Mutating a nanobody against a bacterial DUF4326 protein

The target is a bacterial DUF4326 domain-containing protein, and the binder is a nanobody. None of these designs has been made or assayed; every structure and binding effect is computed.

Target: MIKIIKINKYKRLVNEYYIGRNFGNLEGSVLGNKFKINRDGDRKEVIEKYRKWLWKEVKKKEGKVWNELMMLVKEVKAGKDIYLSCWCKPLECHGDVIKSCIEWLIKEGH

Starting nanobody: QVQLVESGGGLVQAEGSLRLSCLVSGDISFYGNKGWYRQAPGKQREFVARIDHDDIPTYADSVRGRFTISKDNSKKTLYLQMGSLQPEDTAVYYCRLKIIYAYWGQGTQVTVSS

Folding the sequences together gives this model.
């Protein structure tokens, strides 16, 4: 099972993986959303740009984005509950796109 | 299975130079956040330098201009070139790789004598 949660940097969960950008001492993920609200559109436009970007990276079936997704797929296929953390929840965010992508990859036999 | 092994530490005179290396071995891709941290006796481990997953370097203020972080992707090796060393740079230096998981090396001692 995959849950998208708001990060609590003082109380991290087991199998919690931060999917945001660099923020102070919090190390960002290759899955971090490179599109910013206002600069690149409103929330929905930014998430759609992220979805298109992620799809292009997944189609490569190689590289840092693919490798990180495959590590997450492996965790989920091992029966682990994983928590993807970001700053946006409860609002819609790129984490919802990542969850759908992982579920699709598993369904496709990855 | 994944190991980070630091090397290149040692004793050096003030104003001297050292180059640290961190070899990443095991079945893992060499991407994500790659960095150096240090810990002096009786002090907390502190950030020194990082190359992030977009290959952008960041330095602690105390080392900016004196230290240079670099990498060689083909050798899965992270480097720290340390120049103009001072006694306050004396510490155990640790390599860190952060992808989904965080990995630390065992550390290498750097001692700067006056």
């Amino acid at each position: 099972m995959i849950k998208i949660i708001k990060i609590n940097k003082y109380k991290r969960l087991v199998n919690e993986y931060y999917i945001g950008r660099n923020f102070g001492n919090l190390e960002g993920s290759v899955l971090g959303n490179k599109f910013k609200i206002n600069r690149d559109g409103d929330r929905k436009e930014v998430i759609e740009k992220y979805r298109k970007w992620l799809w292009k990276e997944v189609k490569k079936k190689e590289g840092k984005v693919w490798n990180e997704l495959m590590m997450l797929v492996k965790e989920v296929k091992a029966g682990k509950d994983i928590y993807l953390s970001c700053w946006c929840k409860p609002l819609e965010c790129h984490g919802d796109v990542i969850k759908s992508c992982i579920e699709w990859l598993i369904k496709e036999g990855h | 299975q994944v190991q980070l092994v630091e090397s290149g530490g040692g004793l050096v005179q003030a104003e001297g130079s050292l180059r640290l290396s961190c070899l990443v071995s095991g079945d893992i891709s060499f991407y994500g956040n790659k960095g150096w941290y240090r810990q002096a006796p009786g002090k907390q481990r502190e950030f020194v330098a990082r190359i992030d997953h977009d290959d952008i370097p960041t330095y602690a203020d105390s080392v900016r201009g004196r230290f240079t972080i670099s990498k060689d992707n083909s050798k899965k090796t992270l480097y720290l070139q340390m120049g103009s060393l001072q006694p306050e740079d004396t510490a155990v230096y640790y390599c860190r790789l952060k992808i989904i998981y965080a990995y630390w090396g065992q550390g290498t001692q750097v001692t700067v004598s006056s």

Residues are numbered sequentially along each chain, not by an antibody scheme. The binder's CDR3 residues Ile99, Ile100 and Tyr101 cover a patch formed by the target's strand residue Tyr17 and helical Glu68, Met71, Leu72 and Glu75. In CDR1, the binder's Ser29 and Tyr31 meet the helical surface around target Asn67. The binder's Asn33, His53, Arg96 and Lys98 face a target loop running from Glu27 to Val30, while its Asp52 hydrogen-bonds to target Asn22.

All mutations are in the binder. Each variant is built on, and compared with, the parent sequence, meaning the best design so far.

Should we expect His53Asn to leave binding intact, or change it? Prediction: change it, much for the worse. In CDR2, His53 packs against target Ser29 and Val30 and hydrogen-bonds to the Ser29 backbone, while its own backbone bonds to target Lys64. The variant cannot be placed reliably. Asparagine is polar too, but probably lacks the ring's reach and packing surface.

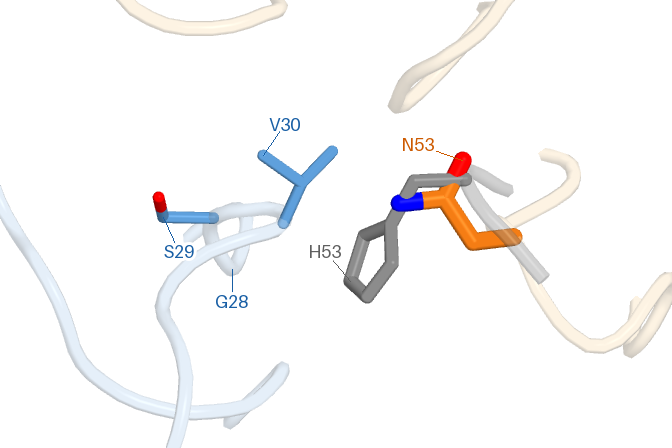
His53Asn near target Gly28, Ser29 and Val30, with the old side chain gray, the new one orange and target residues blue. These views use one predicted model apiece and draw its polar contacts as dashes; only those that persist from model to model count as bonds in the text.

How would Tyr31Ile + Ile99Val change engagement with the target? Prediction: it weakens engagement greatly. Tyr31 lies against target Val30, Lys64 and Asn67 and hydrogen-bonds to the Glu68 backbone; Ile99 rests on target Met71. Both replacements are smaller and nonpolar, and no dependable binding mode emerges. Either could be responsible.

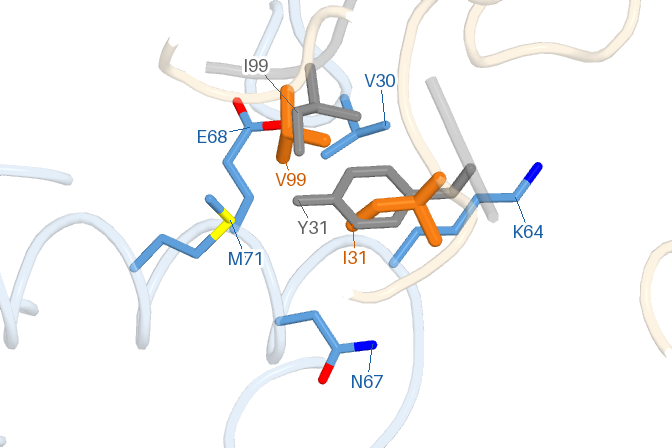
Tyr31Ile + Ile99Val with target Val30, Lys64, Asn67, Glu68 and Met71.

In which direction does Tyr31Asn + Ile99Leu push binding? Prediction: sharply downward. Asparagine offers hydrogen bonds without tyrosine's ring, and leucine shifts the branch point of the side chain facing target Met71. The complex is too uncertain to separate their effects.

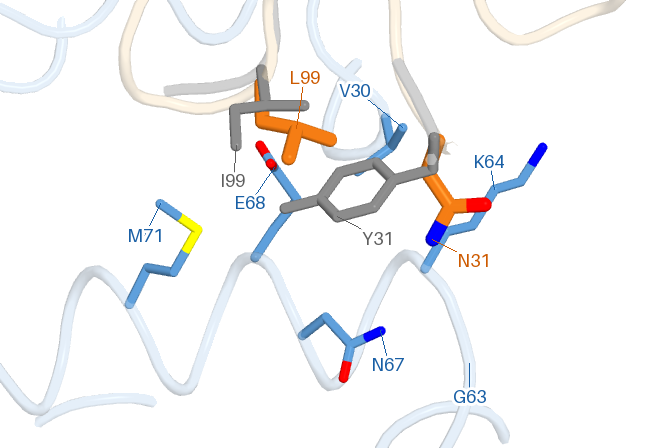
Tyr31Asn + Ile99Leu with target Val30, Lys64, Asn67, Glu68 and Met71.

What does Arg50Leu + Asp54Ser do to affinity? Prediction: lowers it greatly. These CDR2 residues only graze the target, Arg50 at Gly24 and Glu27, and Asp54 at Lys64, yet the variant finds no convincing fit. Such light contacts explain little, though each mutation removes a charge near an opposite one.

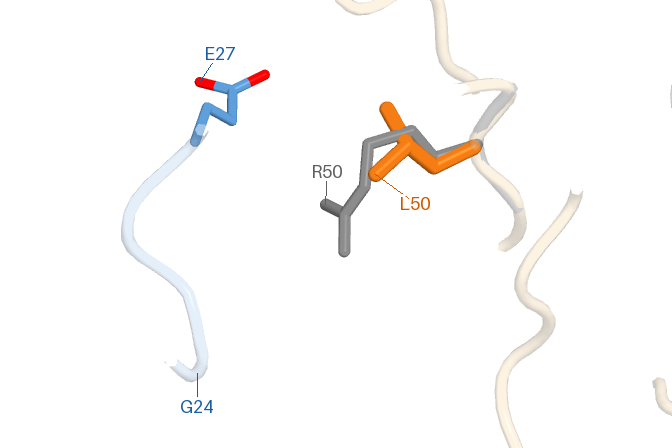
Arg50Leu, overlaid on the parent's pose, with target Gly24 and Glu27.

Does Asp54Gly + Tyr101Phe weaken or strengthen the association? Prediction: weakens it severely. Tyr101 packs against target Tyr17, Met71 and Glu75 and hydrogen-bonds to Glu75. Phenylalanine keeps the ring without the hydroxyl, while glycine removes the charge near target Lys64 and may loosen CDR2. The placement becomes unreliable, and either loss could contribute.

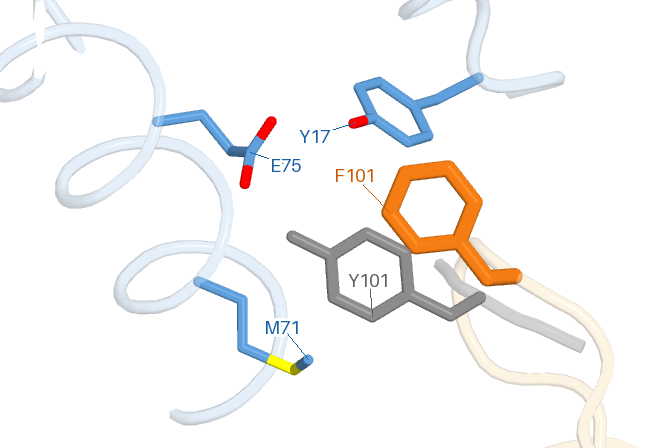
Tyr101Phe, overlaid on the parent's pose, with target Tyr17, Met71 and Glu75.

How does Tyr31Glu + Lys98Tyr alter the interaction? Prediction: it is greatly diminished. Lys98 lies against target Glu27, so tyrosine removes a complementary charge, while the binder's new glutamate sits near acidic target Glu68. Poorer electrostatics is plausible, but there is no trustworthy structure to check.

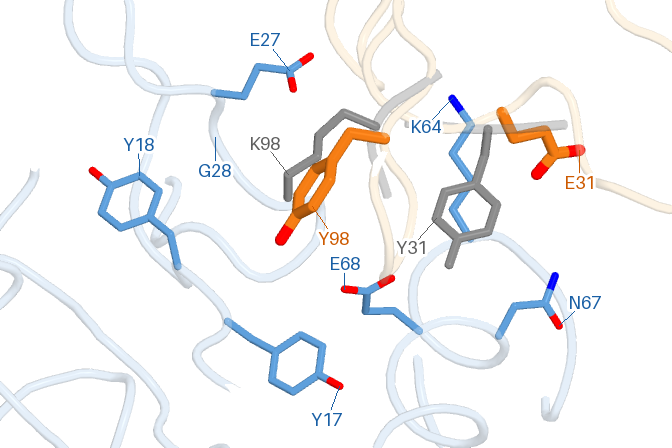
Tyr31Glu + Lys98Tyr with target Glu27, Gly28, Lys64, Asn67 and Glu68.

Should we expect Tyr31Asp to preserve binding, or change it? Prediction: leave it about intact. Aspartate gives up target Val30 and Glu68 but still touches Lys64 and now hydrogen-bonds to Asn67. The binder's Ser29 loses its own bond to Asn67, and Arg96 stops packing against target Glu27. The ring appears dispensable, but with no clear gain the parent sequence stays.

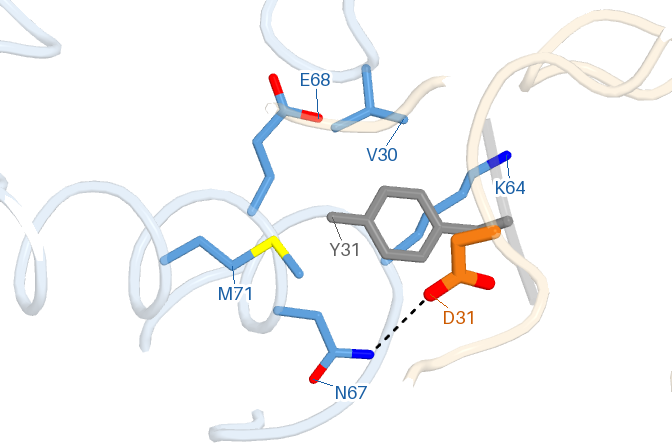
Tyr31Asp with target Val30, Lys64, Asn67, Glu68 and Met71.

How would Tyr31Val change engagement? Prediction: it weakens engagement greatly. Tyrosine's contacts with the target helix give way to no settled arrangement. Since the similarly small aspartate is tolerated, the likelier problem is that valine's side chain cannot hydrogen-bond to this polar surface.

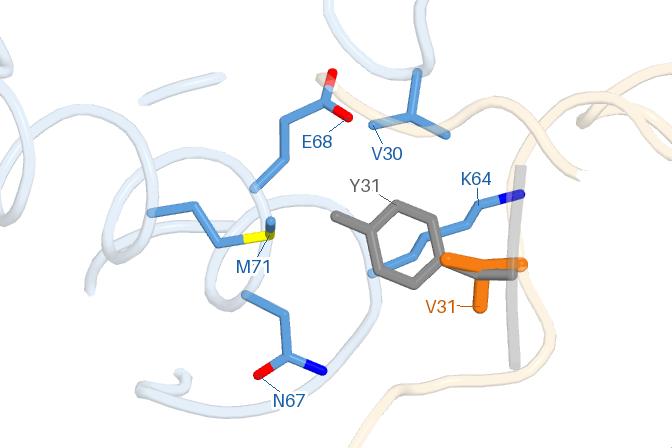
Tyr31Val with target Val30, Lys64, Asn67, Glu68 and Met71.

In which direction does Arg96Val push binding? Prediction: nowhere much. This CDR3 position loses its salt bridge to target Glu27 but still packs against it. The binder's Asn33 gains hydrogen bonds to Glu27 and Asn22, and framework Tyr37 meets target Asn25. Meanwhile, the binder's Ser29 and Asp52 lose their hydrogen bonds, and His53 loses its packing on target Ser29. The changes seem to cancel, and the starting design remains the parent sequence.

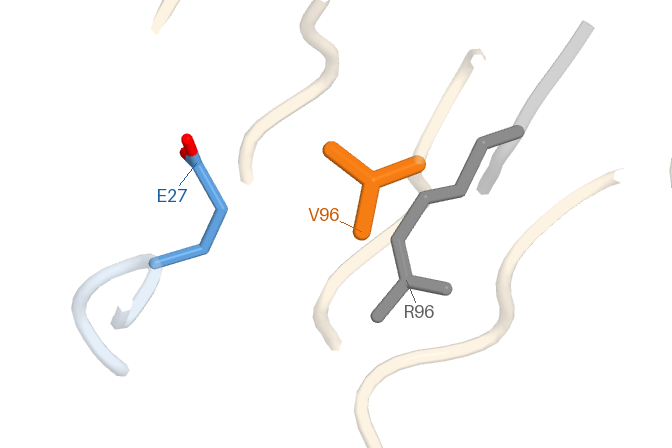
Arg96Val with target Glu27.

What does Ile99Thr do to affinity? Prediction: raises it. Threonine keeps isoleucine's branched shape and its contact with target Met71, and the binder's Tyr31 now reaches Met71 too. The smaller side chain may let the loops settle closer, though the contacts do not establish a cause. This variant becomes the parent sequence.

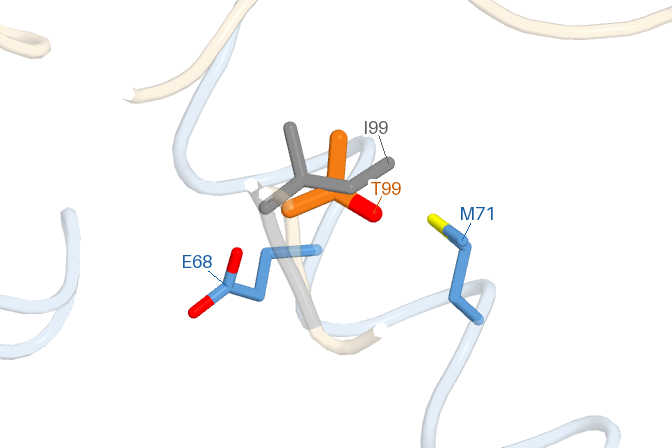
Ile99Thr with target Glu68 and Met71.

Does Tyr31His + Arg96Lys weaken or strengthen the association? Prediction: strengthens it. His31 lets go of target Val30 and Met71 but keeps the packing on Lys64 and Asn67 and a hydrogen bond to Glu68. Lys96 keeps the salt bridge to target Glu27 with less packing. The binder's Arg50 now packs against Glu27 and forms a salt bridge with it, Asn33 trades packing for a hydrogen bond there, and Asp52 releases target Asn22. Better pairing around Glu27 may help, but neither mutation can be credited alone. Both join Ile99Thr in the parent sequence.

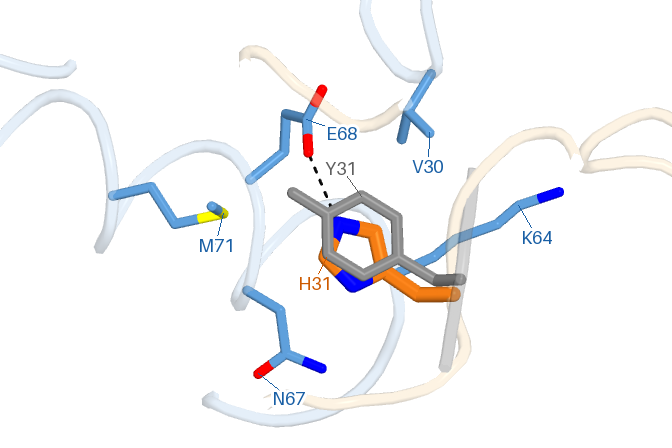
Tyr31His with target Val30, Lys64, Asn67, Glu68 and Met71.

How does Arg50Lys + His53Arg alter the interaction? Prediction: it is greatly diminished, with no reliable docking. Lysine keeps the charge facing target Glu27 but has less reach than arginine. At 53, a long cation replaces the ring fitted against target Ser29 and Val30, close to positively charged Lys64. Either change could disrupt the fit.

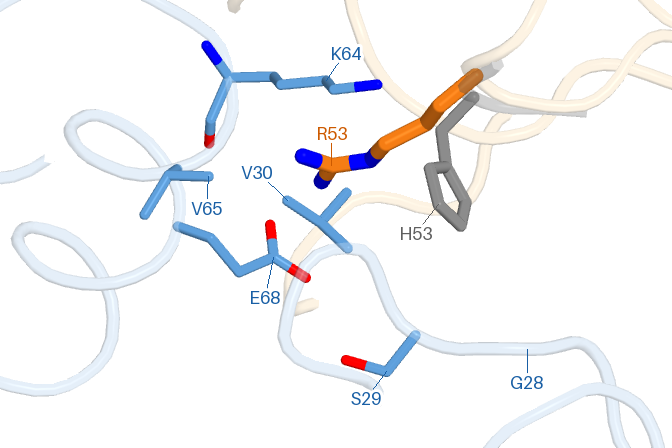
His53Arg, overlaid on the parent's pose, with target Ser29, Val30, Lys64 and Glu68.

Should we expect Ser29His + Lys98Tyr to leave binding intact? Prediction: no, it becomes much worse. The binder's His29 trades serine's hydrogen bond to target Asn67 for one to Glu68 and packs against Asn67 and Met71; Tyr98 still touches target Glu27. His31 switches its bond from Glu68 to Asn67, and the binder's Asp27 and Ile28 reach target Lys74 and Met71, respectively. However, the Ile100 backbone loses its bond to Glu68, and Tyr101 leaves Met71. The extra CDR1 contacts apparently fail to repay a disturbed CDR3.

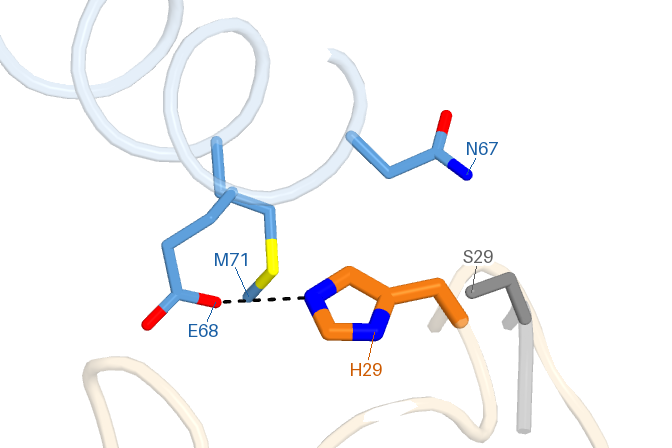
Ser29His with target Asn67, Glu68 and Met71.

How would Asn33Gln change engagement? Prediction: it weakens engagement greatly. In CDR1, Asn33 hydrogen-bonds to target Glu27 and the Gly28 backbone. Glutamine keeps the Gly28 bond and reaches target Asn22, but only packs against Glu27, and the binder's Arg50 loses both its packing and its salt bridge there. One extra methylene seems enough to upset this polar network.

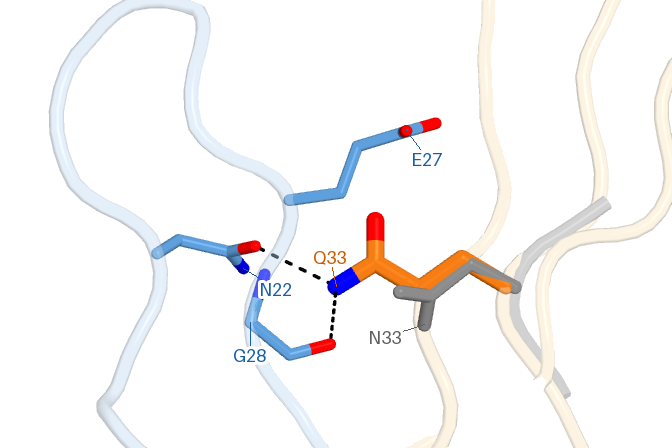
Asn33Gln with target Asn22, Glu27 and Gly28.

In which direction does Arg50Ser push binding? Prediction: steeply downward, leaving no credible bound structure. Serine is too short and uncharged to reproduce arginine's packing and salt bridge with target Glu27. This single change suggests that the parent sequence depends on that pairing.

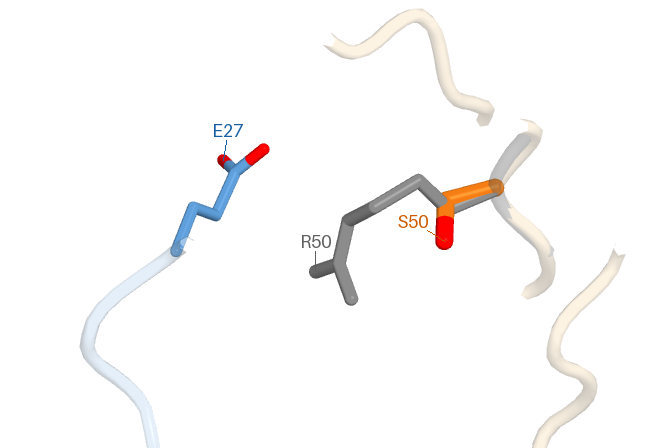
Arg50Ser, overlaid on the parent's pose, with target Glu27.

What does Tyr103His do to affinity? Prediction: lowers it. At the end of CDR3, Tyr103 just brushes target Met71, and histidine makes no consistent target contact. So small a loss hardly explains the result; the larger ring may also support the loop.

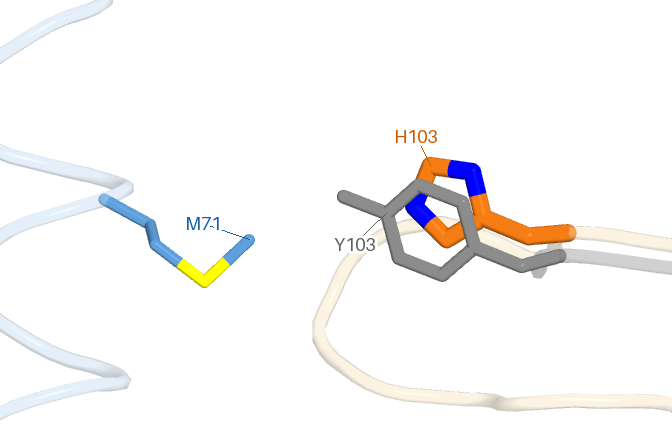
Tyr103His with target Met71.

Does Arg50Pro weaken or strengthen the association? Prediction: weakens it severely, and the placement is again uncertain. Like serine, proline cannot form the salt bridge to target Glu27, and it may also distort the binder's backbone.

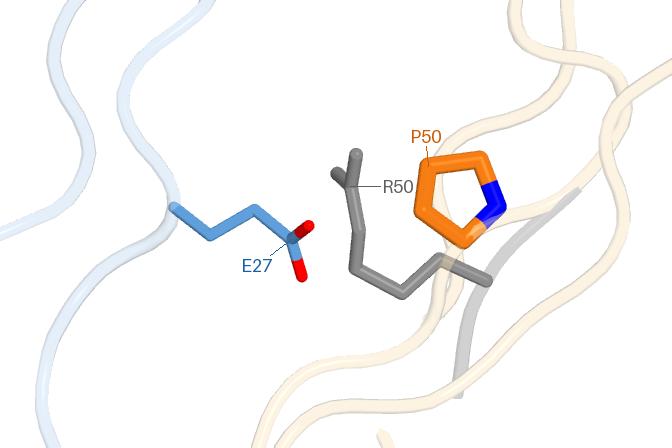
Arg50Pro, overlaid on the parent's pose, with target Glu27.

How does His31Arg + Asn33Tyr alter the interaction? Prediction: it is greatly diminished, with no well-defined complex. Arginine puts a long positive side chain beside target Lys64, where histidine bonds to Glu68. Tyrosine adds bulk at target Glu27 and Gly28, where even glutamine fares badly. Crowding is plausible, but the two effects cannot be separated.

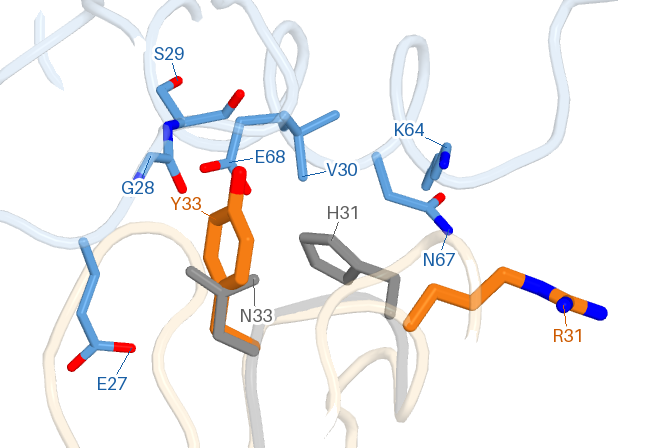
His31Arg + Asn33Tyr, overlaid on the parent's pose, with target Glu27, Gly28, Lys64, Asn67 and Glu68.

The best design overall carries Tyr31His + Arg96Lys + Ile99Thr. It is predicted to bind far better than the start, with moderate confidence in the modelled interface.

Final nanobody: QVQLVESGGGLVQAEGSLRLSCLVSGDISFHGNKGWYRQAPGKQREFVARIDHDDIPTYADSVRGRFTISKDNSKKTLYLQMGSLQPEDTAVYYCKLKTIYAYWGQGTQVTVSS

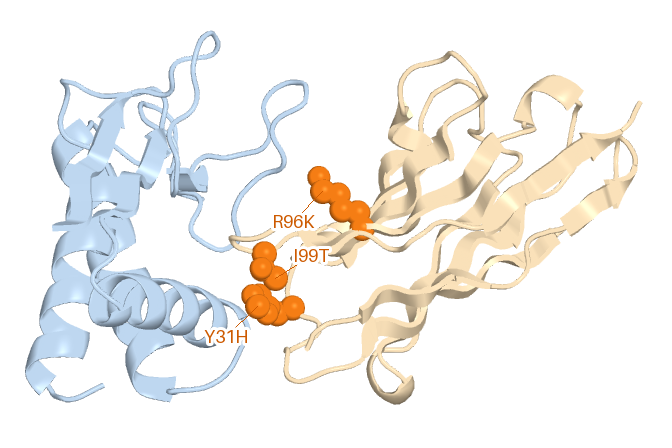
The final complex, with the target pale blue, the binder pale orange and the side chains that differ from the start as orange spheres.

At the target's loop, the predictions favor surrounding Glu27 with positive and hydrogen-bonding groups: the binder's Arg50 and Lys96 form salt bridges, Asn33 and Tyr37 form hydrogen bonds, and Lys98 packs alongside. Arginine at 50 and the short amide at 33 look important, whereas the charge at 96 is dispensable in the starting design. Histidine at 53 suits target Ser29 and Val30, with Asp54 nearby pairing with target Lys64.

Along the helix, they favor a hydrogen-bonding side chain at binder position 31, histidine in the best design, although polarity alone does not rescue a double mutant. The binder's Ser29 bonds to target Asn67. Over the target's Tyr17 and Met71 patch, the favored arrangement is a compact threonine at 99, hydrophobic Ile100, and Tyr101 with its hydroxyl available to target Glu75.

The predictions argue against valine at 31, glutamine at 33, serine or proline at 50, asparagine at 53 and histidine at 103. Tyrosine at 98 and the replacements for Asp54 are also suspect, though they appear only alongside other mutations.